# A Nanobody on a Mycobacterial Porin: Reading One Interface Change by Change

An arginine stands among the exposed strands and glycine-rich loops of this site, offering a positive charge where much of the nearby surface is small or oily. The target is a porin from Mycobacteriaceae, a protein of the family that forms water-filled channels through the outer membrane; the chain used here may be only one domain.

Target sequence: MGLPNATHQASATAVKNIGAYISLHTDAGSTQITGSDEAAGITRKQTTWNAGAWNSGLGRFVYTGSEVNIPVAAGTIKGGGIWSAVSSGTFAGSDRFAGGDVIVAGTNGSIDVTPTVMG

The binder is a nanobody, numbered sequentially along the chain rather than by an antibody scheme.

Starting nanobody sequence: QVQLVESGGGLVQAGGSLRLSCAASGRLSSIYQMGWFRQAPGKERDIVAAIFWSDGATYYADSVKGRFTISRDNAKNTVYLQMNSLKPEDTAVYYCNAIDRKVTMGGLLGSWGQGTQVTVSS

Predicted starting complex, target first:
């Protein structure tokens, strides 16, 4: 039995309310529950969540955040994460990038991230 | 924006070679990185090799260093993956991608094409 749309929205809203600080992550495994794979030397950037909308193709309520630019040193970046604060704070979770891993070379790299939260 | 067509896969014995091609068309001026990913059954899709569009620098996953070579032909807007000394563990569907540093967290993986199968028999 599926969940009503209002229940999906409540779930997404609970996660979205944990925070709006976006990080970059070097591991994409399903066991990433602490955020310890956060890329070294980044500064989390604050997104602004939109009002949210139902996505019938996914069967989920989706919040999309404003795009943020996150400078990052050389490395393989597999996804993004969400935190309650710019440093420390509560880890809300992470997801792989939809288009696959980004390889950053050299000292002036950055990634433009559009974050999403779904319920 | 960018259309990508993978080709060149097939069945090969261990120790053999294959060359994959990825023809790119569309809005090419925004590309930061083109690369090859692979996905074996029950595994996550992982990067294999990449080439940076501005200067042609290359990246290789540790498991393929020394055996695989990524290159591009700017006149044909095509990226190649030369795969030598193939091993059974290289068996996977291989996907090409192009990235402009604008990424989205989460969502469906369905923006990937069909890929090209590489099967390495022992």
């Amino acid at each position: 039995m599926g969940l009503p749309n209002a229940t999906h929205q409540a779930s997404a809203t609970a996660v979205k309310n944990i925070g709006a600080y976006i990080s970059l992550h070097t591991d994409a495994g399903s066991t990433q529950i602490t955020g310890s794979d956060e890329a070294a030397g980044i500064t989390r950037k604050q997104t602004t969540w939109n009002a949210g909308a139902w996505n019938s193709g996914l069967g989920r309520f989706v919040y999309t955040g404003s795009e943020v630019n996150i400078p990052v040193a050389a490395g393989t970046i597999k996804g993004g994460g969400i935190w309650s604060a710019v440093s420390s704070g509560t880890f809300a979770g992470s997801d792989r990038f939809a288009g696959g891993d980004v390889i950053v070379a050299g000292t002036n790299g950055s990634i433009d991230v559009t974050p999403t939260v779904m319920g | 924006q960018v259309q990508l067509v993978e080709s060149g896969g097939g069945l090969v014995q261990a120790g053999g070679s294959l060359r994959l091609s990825c023809a790119a068309s569309g809005r090419l001026s925004s590309i930061y990185q083109m690369g090859w990913f692979r996905q074996a059954p029950g595994k996550e899709r992982d990067i294999v090799a990449a080439i940076f569009w501005s200067d042609g620098a290359t990246y290789y996953a540790d498991s393929v260093k020394g055996r695989f070579t990524i290159s591009r032909d700017n006149a044909k807007n095509t990226v190649y993956l030369q795969m030598n000394s193939l091993k059974p563990e290289d068996t996977a569907v291989y996907y090409c991608n192009a990235i402009d540093r604008k990424v989205t967290m989460g969502g469906l993986l369905g923006s990937w094409g069909q890929g090209t199968q590489v099967t390495v028999s022992s």

Every structure and every verdict below is a structure prediction model's opinion of the interface, not a laboratory measurement.

The arginine is target Arg96. In the starting model, binder Glu44 forms a salt bridge with it, while the backbones of binder Arg45 and Gly106 hydrogen-bond to it. The third binding loop (CDR3) lies along target strands, pairing backbone to backbone, and binder Met105 fills a largely hydrophobic patch. Each design below changes the parent sequence, meaning the best design so far.

## 1. Tyr59Gly + Leu108Val

Taken together, Tyr59Gly and Leu108Val appear to disfavor binding strongly, by prediction. In the parent sequence, Tyr59 (CDR2) packs on target Ile103, and Leu108 (CDR3) packs on target Leu58. The model finds no dependable pose for the variant, so its new contacts cannot be read. Glycine has no side chain to cover Ile103, which may contribute. The parent sequence stays.

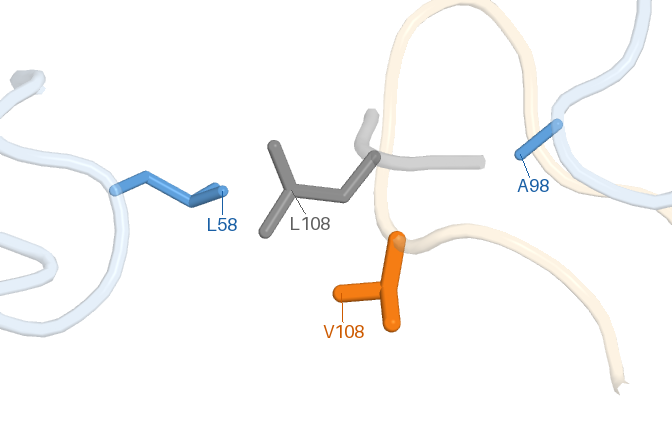
Leu108Val near target Leu58 and Ala98, with the old side chain gray, the new one orange and the target's residues blue. Only one of the repeated predictions is pictured each time, with dashes for its possible hydrogen bonds; the description keeps to bonds found in a majority of the models.

## 2. Tyr32Val + Thr104Tyr

The Tyr32Val + Thr104Tyr variant's predicted affinity probably sinks far below that of the parent sequence. Binder Tyr32 (CDR1) uses its side chain to hydrogen-bond to the backbone of target Ile103; binder Thr104 (CDR3) pairs with target Ala98 through backbone alone. Valine cannot make a side-chain hydrogen bond, a likely part of the loss, though the bulkier Tyr104 may share the blame. No trustworthy pose emerges, and the parent sequence is kept.

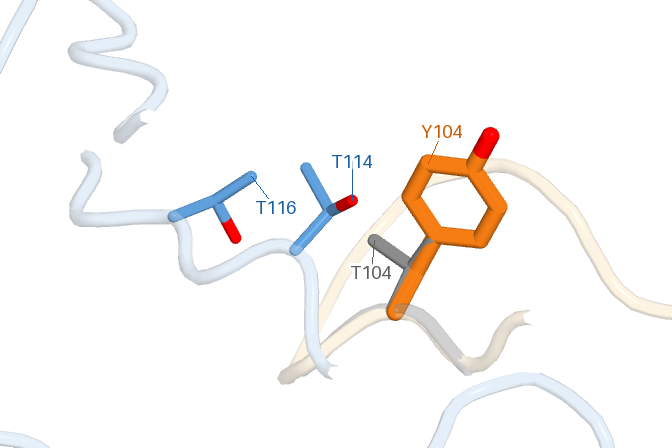
Thr104Tyr, with target Thr114 and Thr116.

## 3. Ala50Leu + Gly106Asn

Swapped into the parent sequence, Ala50Leu and Gly106Asn are predicted to impair binding to the target severely. Ala50 (CDR2) makes only slight contact with target Ile103, while Gly106 (CDR3) pairs backbone to backbone with target Arg96. Both changes add bulk, which may crowd the interface, but the model's uncertain placement leaves this untested. The parent sequence is unchanged.

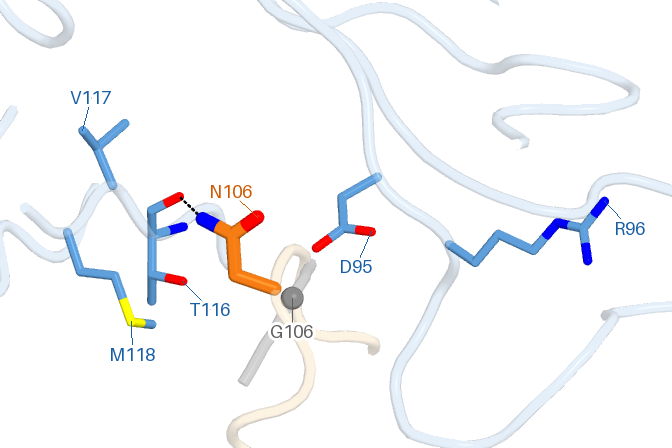
Gly106Asn, with target Asp95, Arg96, Thr116, Val117 and Met118.

## 4. Phe52Asn + Lys102Arg

Taken together, Phe52Asn and Lys102Arg appear, in the model's view, to disfavor binding strongly. Phe52 (CDR2) packs on target Ile103 and Ala105; Lys102 (CDR3) forms salt bridges with target Glu67 and Asp112. Arginine keeps the positive charge, whereas asparagine puts a polar group against a hydrophobic contact, perhaps one source of the loss. The pose is unreliable, and neither change is carried forward.

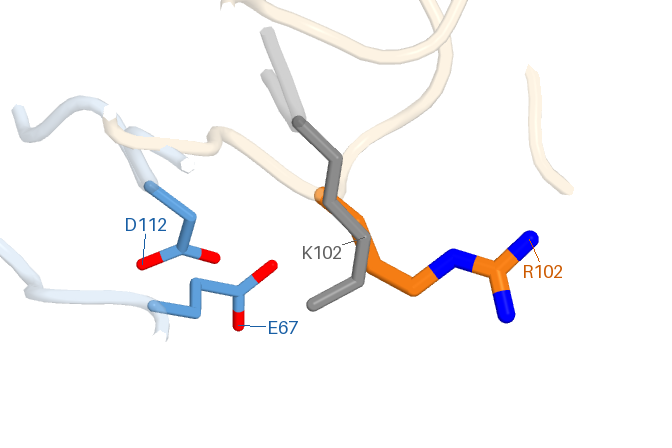
Lys102Arg, the variant laid onto the earlier design's pose, with target Glu67 and Asp112.

## 5. Asn97Ser + Met105Ile

The Asn97Ser + Met105Ile variant's predicted affinity probably falls far below that of the parent sequence. The side chain of Asn97 (CDR3) hydrogen-bonds to the backbone of target Gly99. Met105 (CDR3) packs on target Gly80, Gly81, Ile82, Phe97, Val113 and Pro115, and its backbone bonds to target Thr114 and Thr116. Both replacements are smaller, so each may fill its place less well. With no firm pose to inspect, the parent sequence remains.

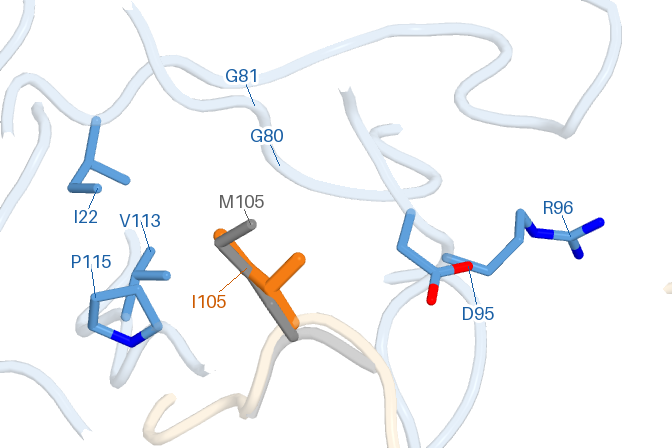
Met105Ile, with target Ile22, Gly80, Gly81, Asp95, Arg96, Val113 and Pro115.

## 6. Tyr59Leu + Leu108Thr

Swapped into the parent sequence, Tyr59Leu and Leu108Thr are predicted to impair binding greatly. Tyr59 again gives up its packing on target Ile103, this time to a side chain that is oily but not aromatic, and Leu108 gives up its packing on target Leu58 to a smaller, more polar one. Loss of the aromatic ring may matter, but the pair cannot separate the two effects, and the model commits to no pose. The parent sequence stands.

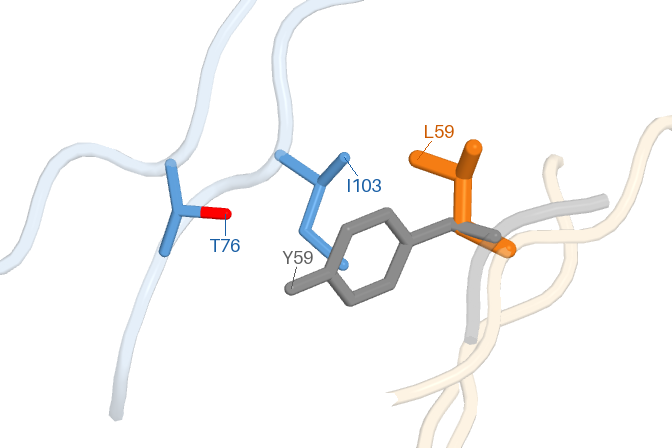
Tyr59Leu, with target Thr76 and Ile103.

## 7. Phe52Trp + Lys102Arg

Taken together, Phe52Trp and Lys102Arg appear to disfavor binding strongly, again by prediction. Tryptophan stays aromatic where Phe52 packs on target Ile103 and Ala105, and arginine stays positive opposite target Glu67 and Asp112. Tryptophan's extra size may be poorly accommodated, but Lys102Arg is also present, as it was beside Phe52Asn, so position 52 cannot be judged alone. The binding pose is again doubtful; the parent sequence is retained.

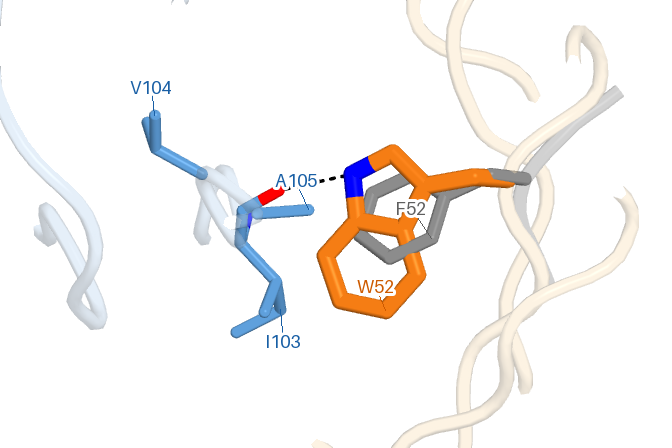
Phe52Trp, with target Ile103, Val104 and Ala105.

## 8. Ile99Leu + Gly106Phe

The Ile99Leu + Gly106Phe variant's predicted affinity probably drops far below that of the parent sequence. Ile99 (CDR3) packs on target Val102, and leucine is a close relative in size and oiliness. Gly106, paired through its backbone with target Arg96, gains a large ring. As with Gly106Asn, added bulk here may be the problem, though no confident model shows it. Neither change is kept.

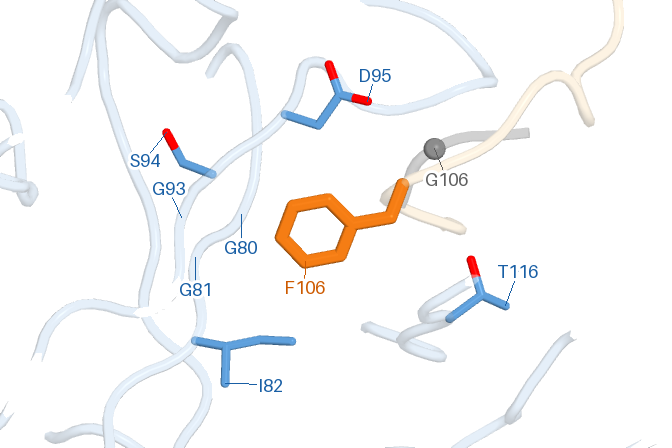
Gly106Phe, with target Gly80, Gly81, Ile82, Gly93, Ser94, Asp95 and Thr116.

## 9. Arg101Lys + Val103Ile

Swapped into the parent sequence, Arg101Lys and Val103Ile are predicted to weaken binding to the target severely. The side chain of Arg101 (CDR3) hydrogen-bonds to the backbone of target Ser110, and its backbone pairs with target Asp112. Val103 (CDR3) packs on target Phe97, Ile111 and Val113, and its backbone pairs with target Asp112 and Thr114. Both changes preserve the general chemistry, and without a reliable pose the contacts do not explain so large a loss. The parent sequence holds.

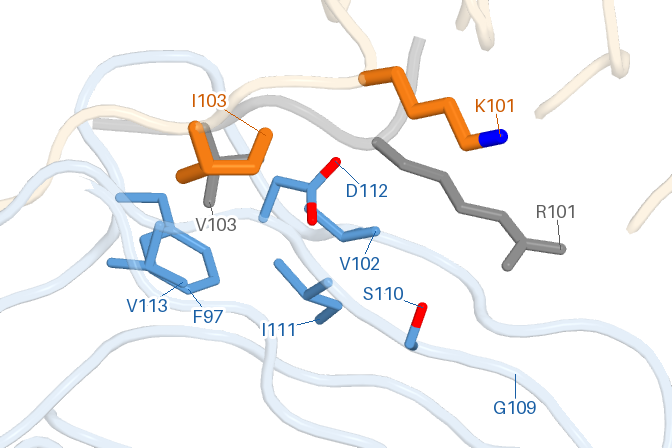
Val103Ile and Arg101Lys, with target Phe97, Val102, Gly109, Ser110, Ile111, Asp112 and Val113.

## 10. Thr104Tyr + Met105Ala

Taken together, Thr104Tyr and Met105Ala appear to disfavor binding strongly in the computed ranking. Thr104 pairs with target Ala98 through backbone, while Met105 supplies the broad packing described earlier. Alanine removes most of that side chain, a probable contributor, although Thr104Tyr also accompanied a large loss before. The model cannot place the variant convincingly, and the parent sequence is kept.

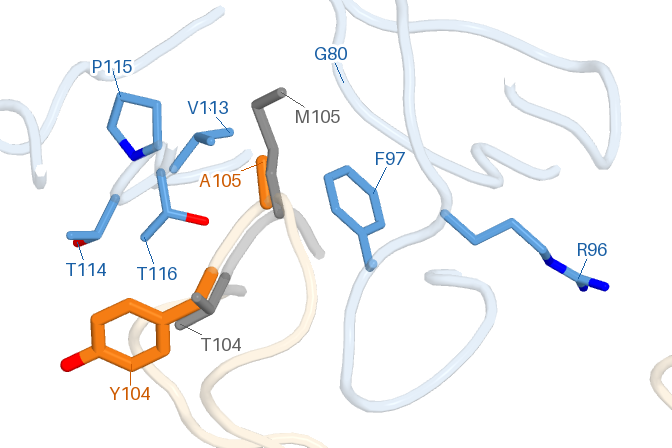
Met105Ala and Thr104Tyr, with target Gly80, Arg96, Phe97, Val113, Thr114, Pro115 and Thr116.

## 11. Thr104Ile + Gly107Ser

The Thr104Ile + Gly107Ser variant's predicted affinity probably rises far above that of the parent sequence. Ile104 keeps the backbone pairing with target Ala98. Gly107 (CDR3) had only grazed target Met118; Ser107 hydrogen-bonds to target Asp95 through both side chain and backbone, and pairs backbone to backbone with target Arg96. Nearby, binder Leu109 gains packing on target Thr116 and Met118. Serine's hydroxyl offers a polar contact that glycine lacks, a plausible part of the gain, but the changes were not separated. Both enter the parent sequence.

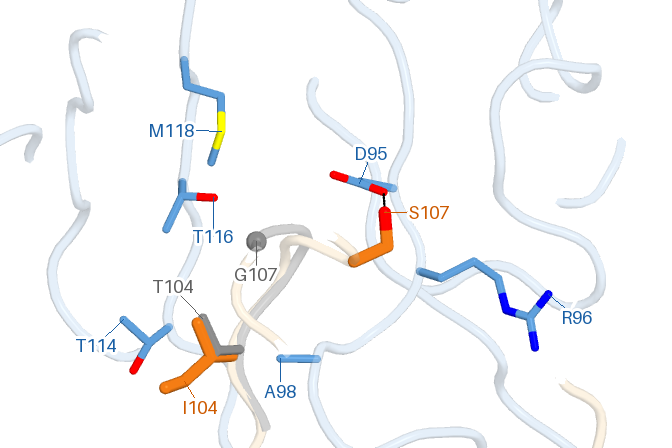
Thr104Ile and Gly107Ser, with target Asp95, Arg96, Ala98, Thr114, Thr116 and Met118.

## 12. Phe52Leu + Leu108Glu

Swapped into the new parent sequence, Phe52Leu and Leu108Glu are predicted to improve binding to the target plainly. Leu52 touches target Ile103 and Ala105 more lightly than Phe52 did. Glu108 gives up packing on target Leu58, but forms a salt bridge with target Arg60 and packs on target Met118. Met105 also gains backbone pairing with target Thr116, and Ser107 packs on target Arg96. The new pairing of opposite charges probably helps, though the share of each change is unknown. Both are carried forward.

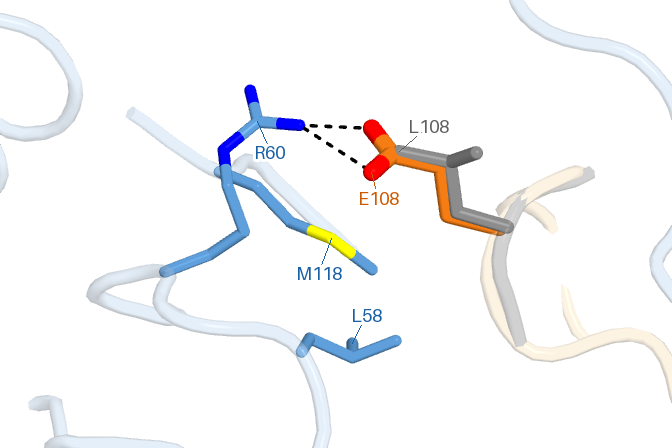
Leu108Glu, with target Leu58, Arg60 and Met118.

## 13. Arg101Gln + Leu109Lys

Taken together, Arg101Gln and Leu109Lys appear to disfavor binding strongly, as modelled. Arg101's light contact with target Ser110 and Asp112 disappears. Leu109 had packed on target Leu58, Thr116 and Met118; Lys109 merely brushes target Ala98. Elsewhere, salt bridges from binder Asp46 to target Arg96 and from binder Lys102 to target Asp112 are lost, outweighing small packing gains by binder Ile99 and Met105. A charged lysine probably suits this oily contact poorly. The parent sequence does not change.

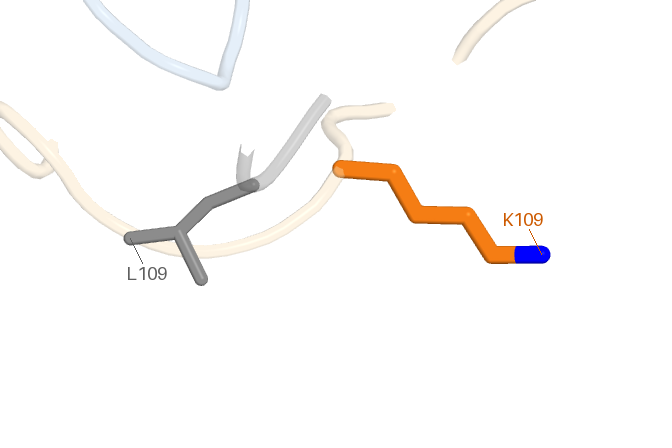
Leu109Lys, the old binder laid onto the new pose, with no target residue close enough to be drawn.

## 14. Leu52Trp + Val103His

The Leu52Trp + Val103His variant's predicted affinity probably sinks far below that of the parent sequence. Leu52 makes light contact with target Ile103 and Ala105, while Val103 packs among target Phe97, Ile111 and Val113. Histidine is more polar than valine, which may suit those oily neighbors less well, but tryptophan arrives at the same time. No settled pose is available to decide, and neither change is adopted.

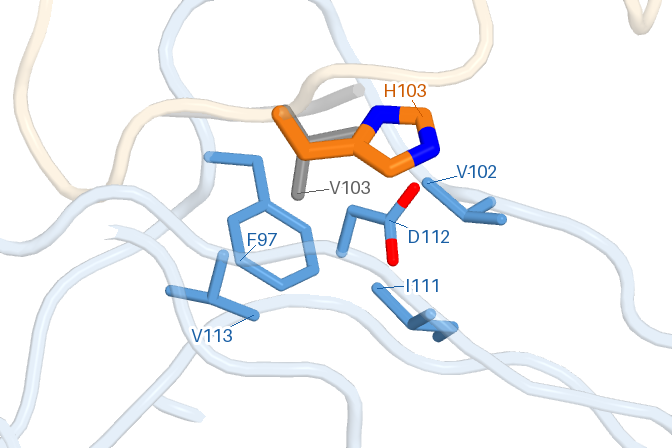
Val103His, with target Phe97, Val102, Ile111, Asp112 and Val113.

## 15. Met34Val + Asp100Thr

Swapped into the parent sequence, Met34Val and Asp100Thr are predicted to improve binding plainly. Neither Met34 (CDR1) nor Asp100 (CDR3) had a steady contact with the target, and neither replacement gains one. The notable difference is that binder Tyr32 now also packs on target Ile103. Any effect of the changes is therefore indirect, and the contacts do not fully explain it. Both are carried forward.

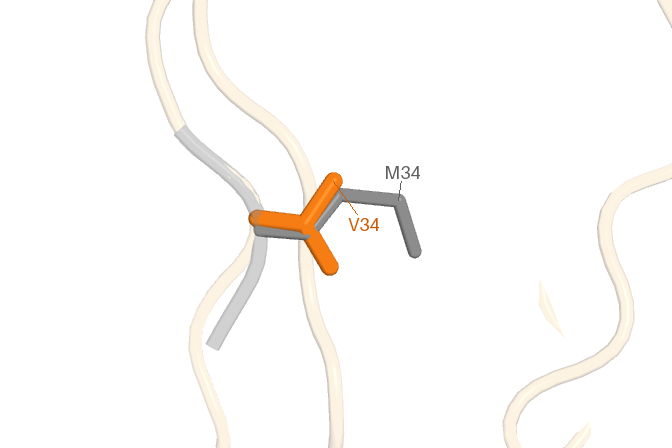
Met34Val, with no target residue close enough to be drawn.

## The best design and what the site wants

The last design is the best overall, predicted to bind far better than the starting nanobody. It combines Met34Val, Phe52Leu, Asp100Thr, Thr104Ile, Gly107Ser and Leu108Glu.

Final nanobody sequence: QVQLVESGGGLVQAGGSLRLSCAASGRLSSIYQVGWFRQAPGKERDIVAAILWSDGATYYADSVKGRFTISRDNAKNTVYLQMNSLKPEDTAVYYCNAITRKVIMGSELGSWGQGTQVTVSS

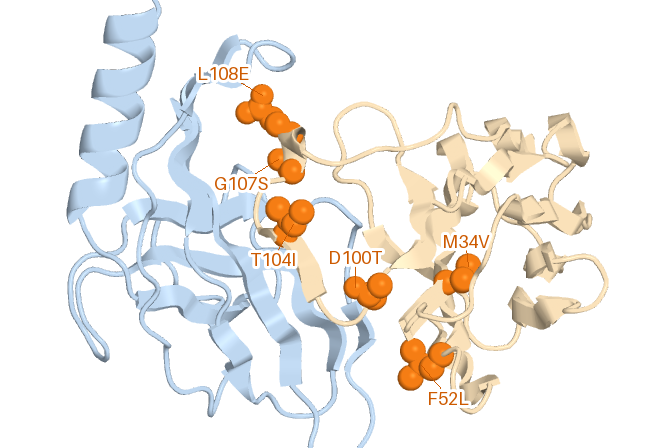
The whole final complex, target pale blue and binder pale orange, with side chains that differ from the start as orange spheres.

The predictions favor a CDR3 that pairs with the target's strands and keeps oily side chains at binder positions 103, 105 and 109. Valine at 103 and methionine at 105 outlast every alternative tried, and leucine at 109 outranks lysine, always in paired changes. Glycine at 106 seems best left alone: both larger residues accompany large losses. Serine at 107 and glutamate at 108 appear to suit target Asp95 and Arg60 respectively, while isoleucine at 104 is accepted where tyrosine twice is not.

Around target Ile103, the predictions favor tyrosine at binder positions 32 and 59 and leucine at 52, with asparagine and tryptophan at 52 best avoided. Lysine at 102 and arginine at 101 are also worth keeping, since even like-charged substitutes coincide with losses. Binder Glu44 and Asp46 should likewise stay acidic, a suggestion based on their modelled salt bridges with target Arg96, as neither was varied. Because every change came with a partner, these preferences are guides, not isolated effects.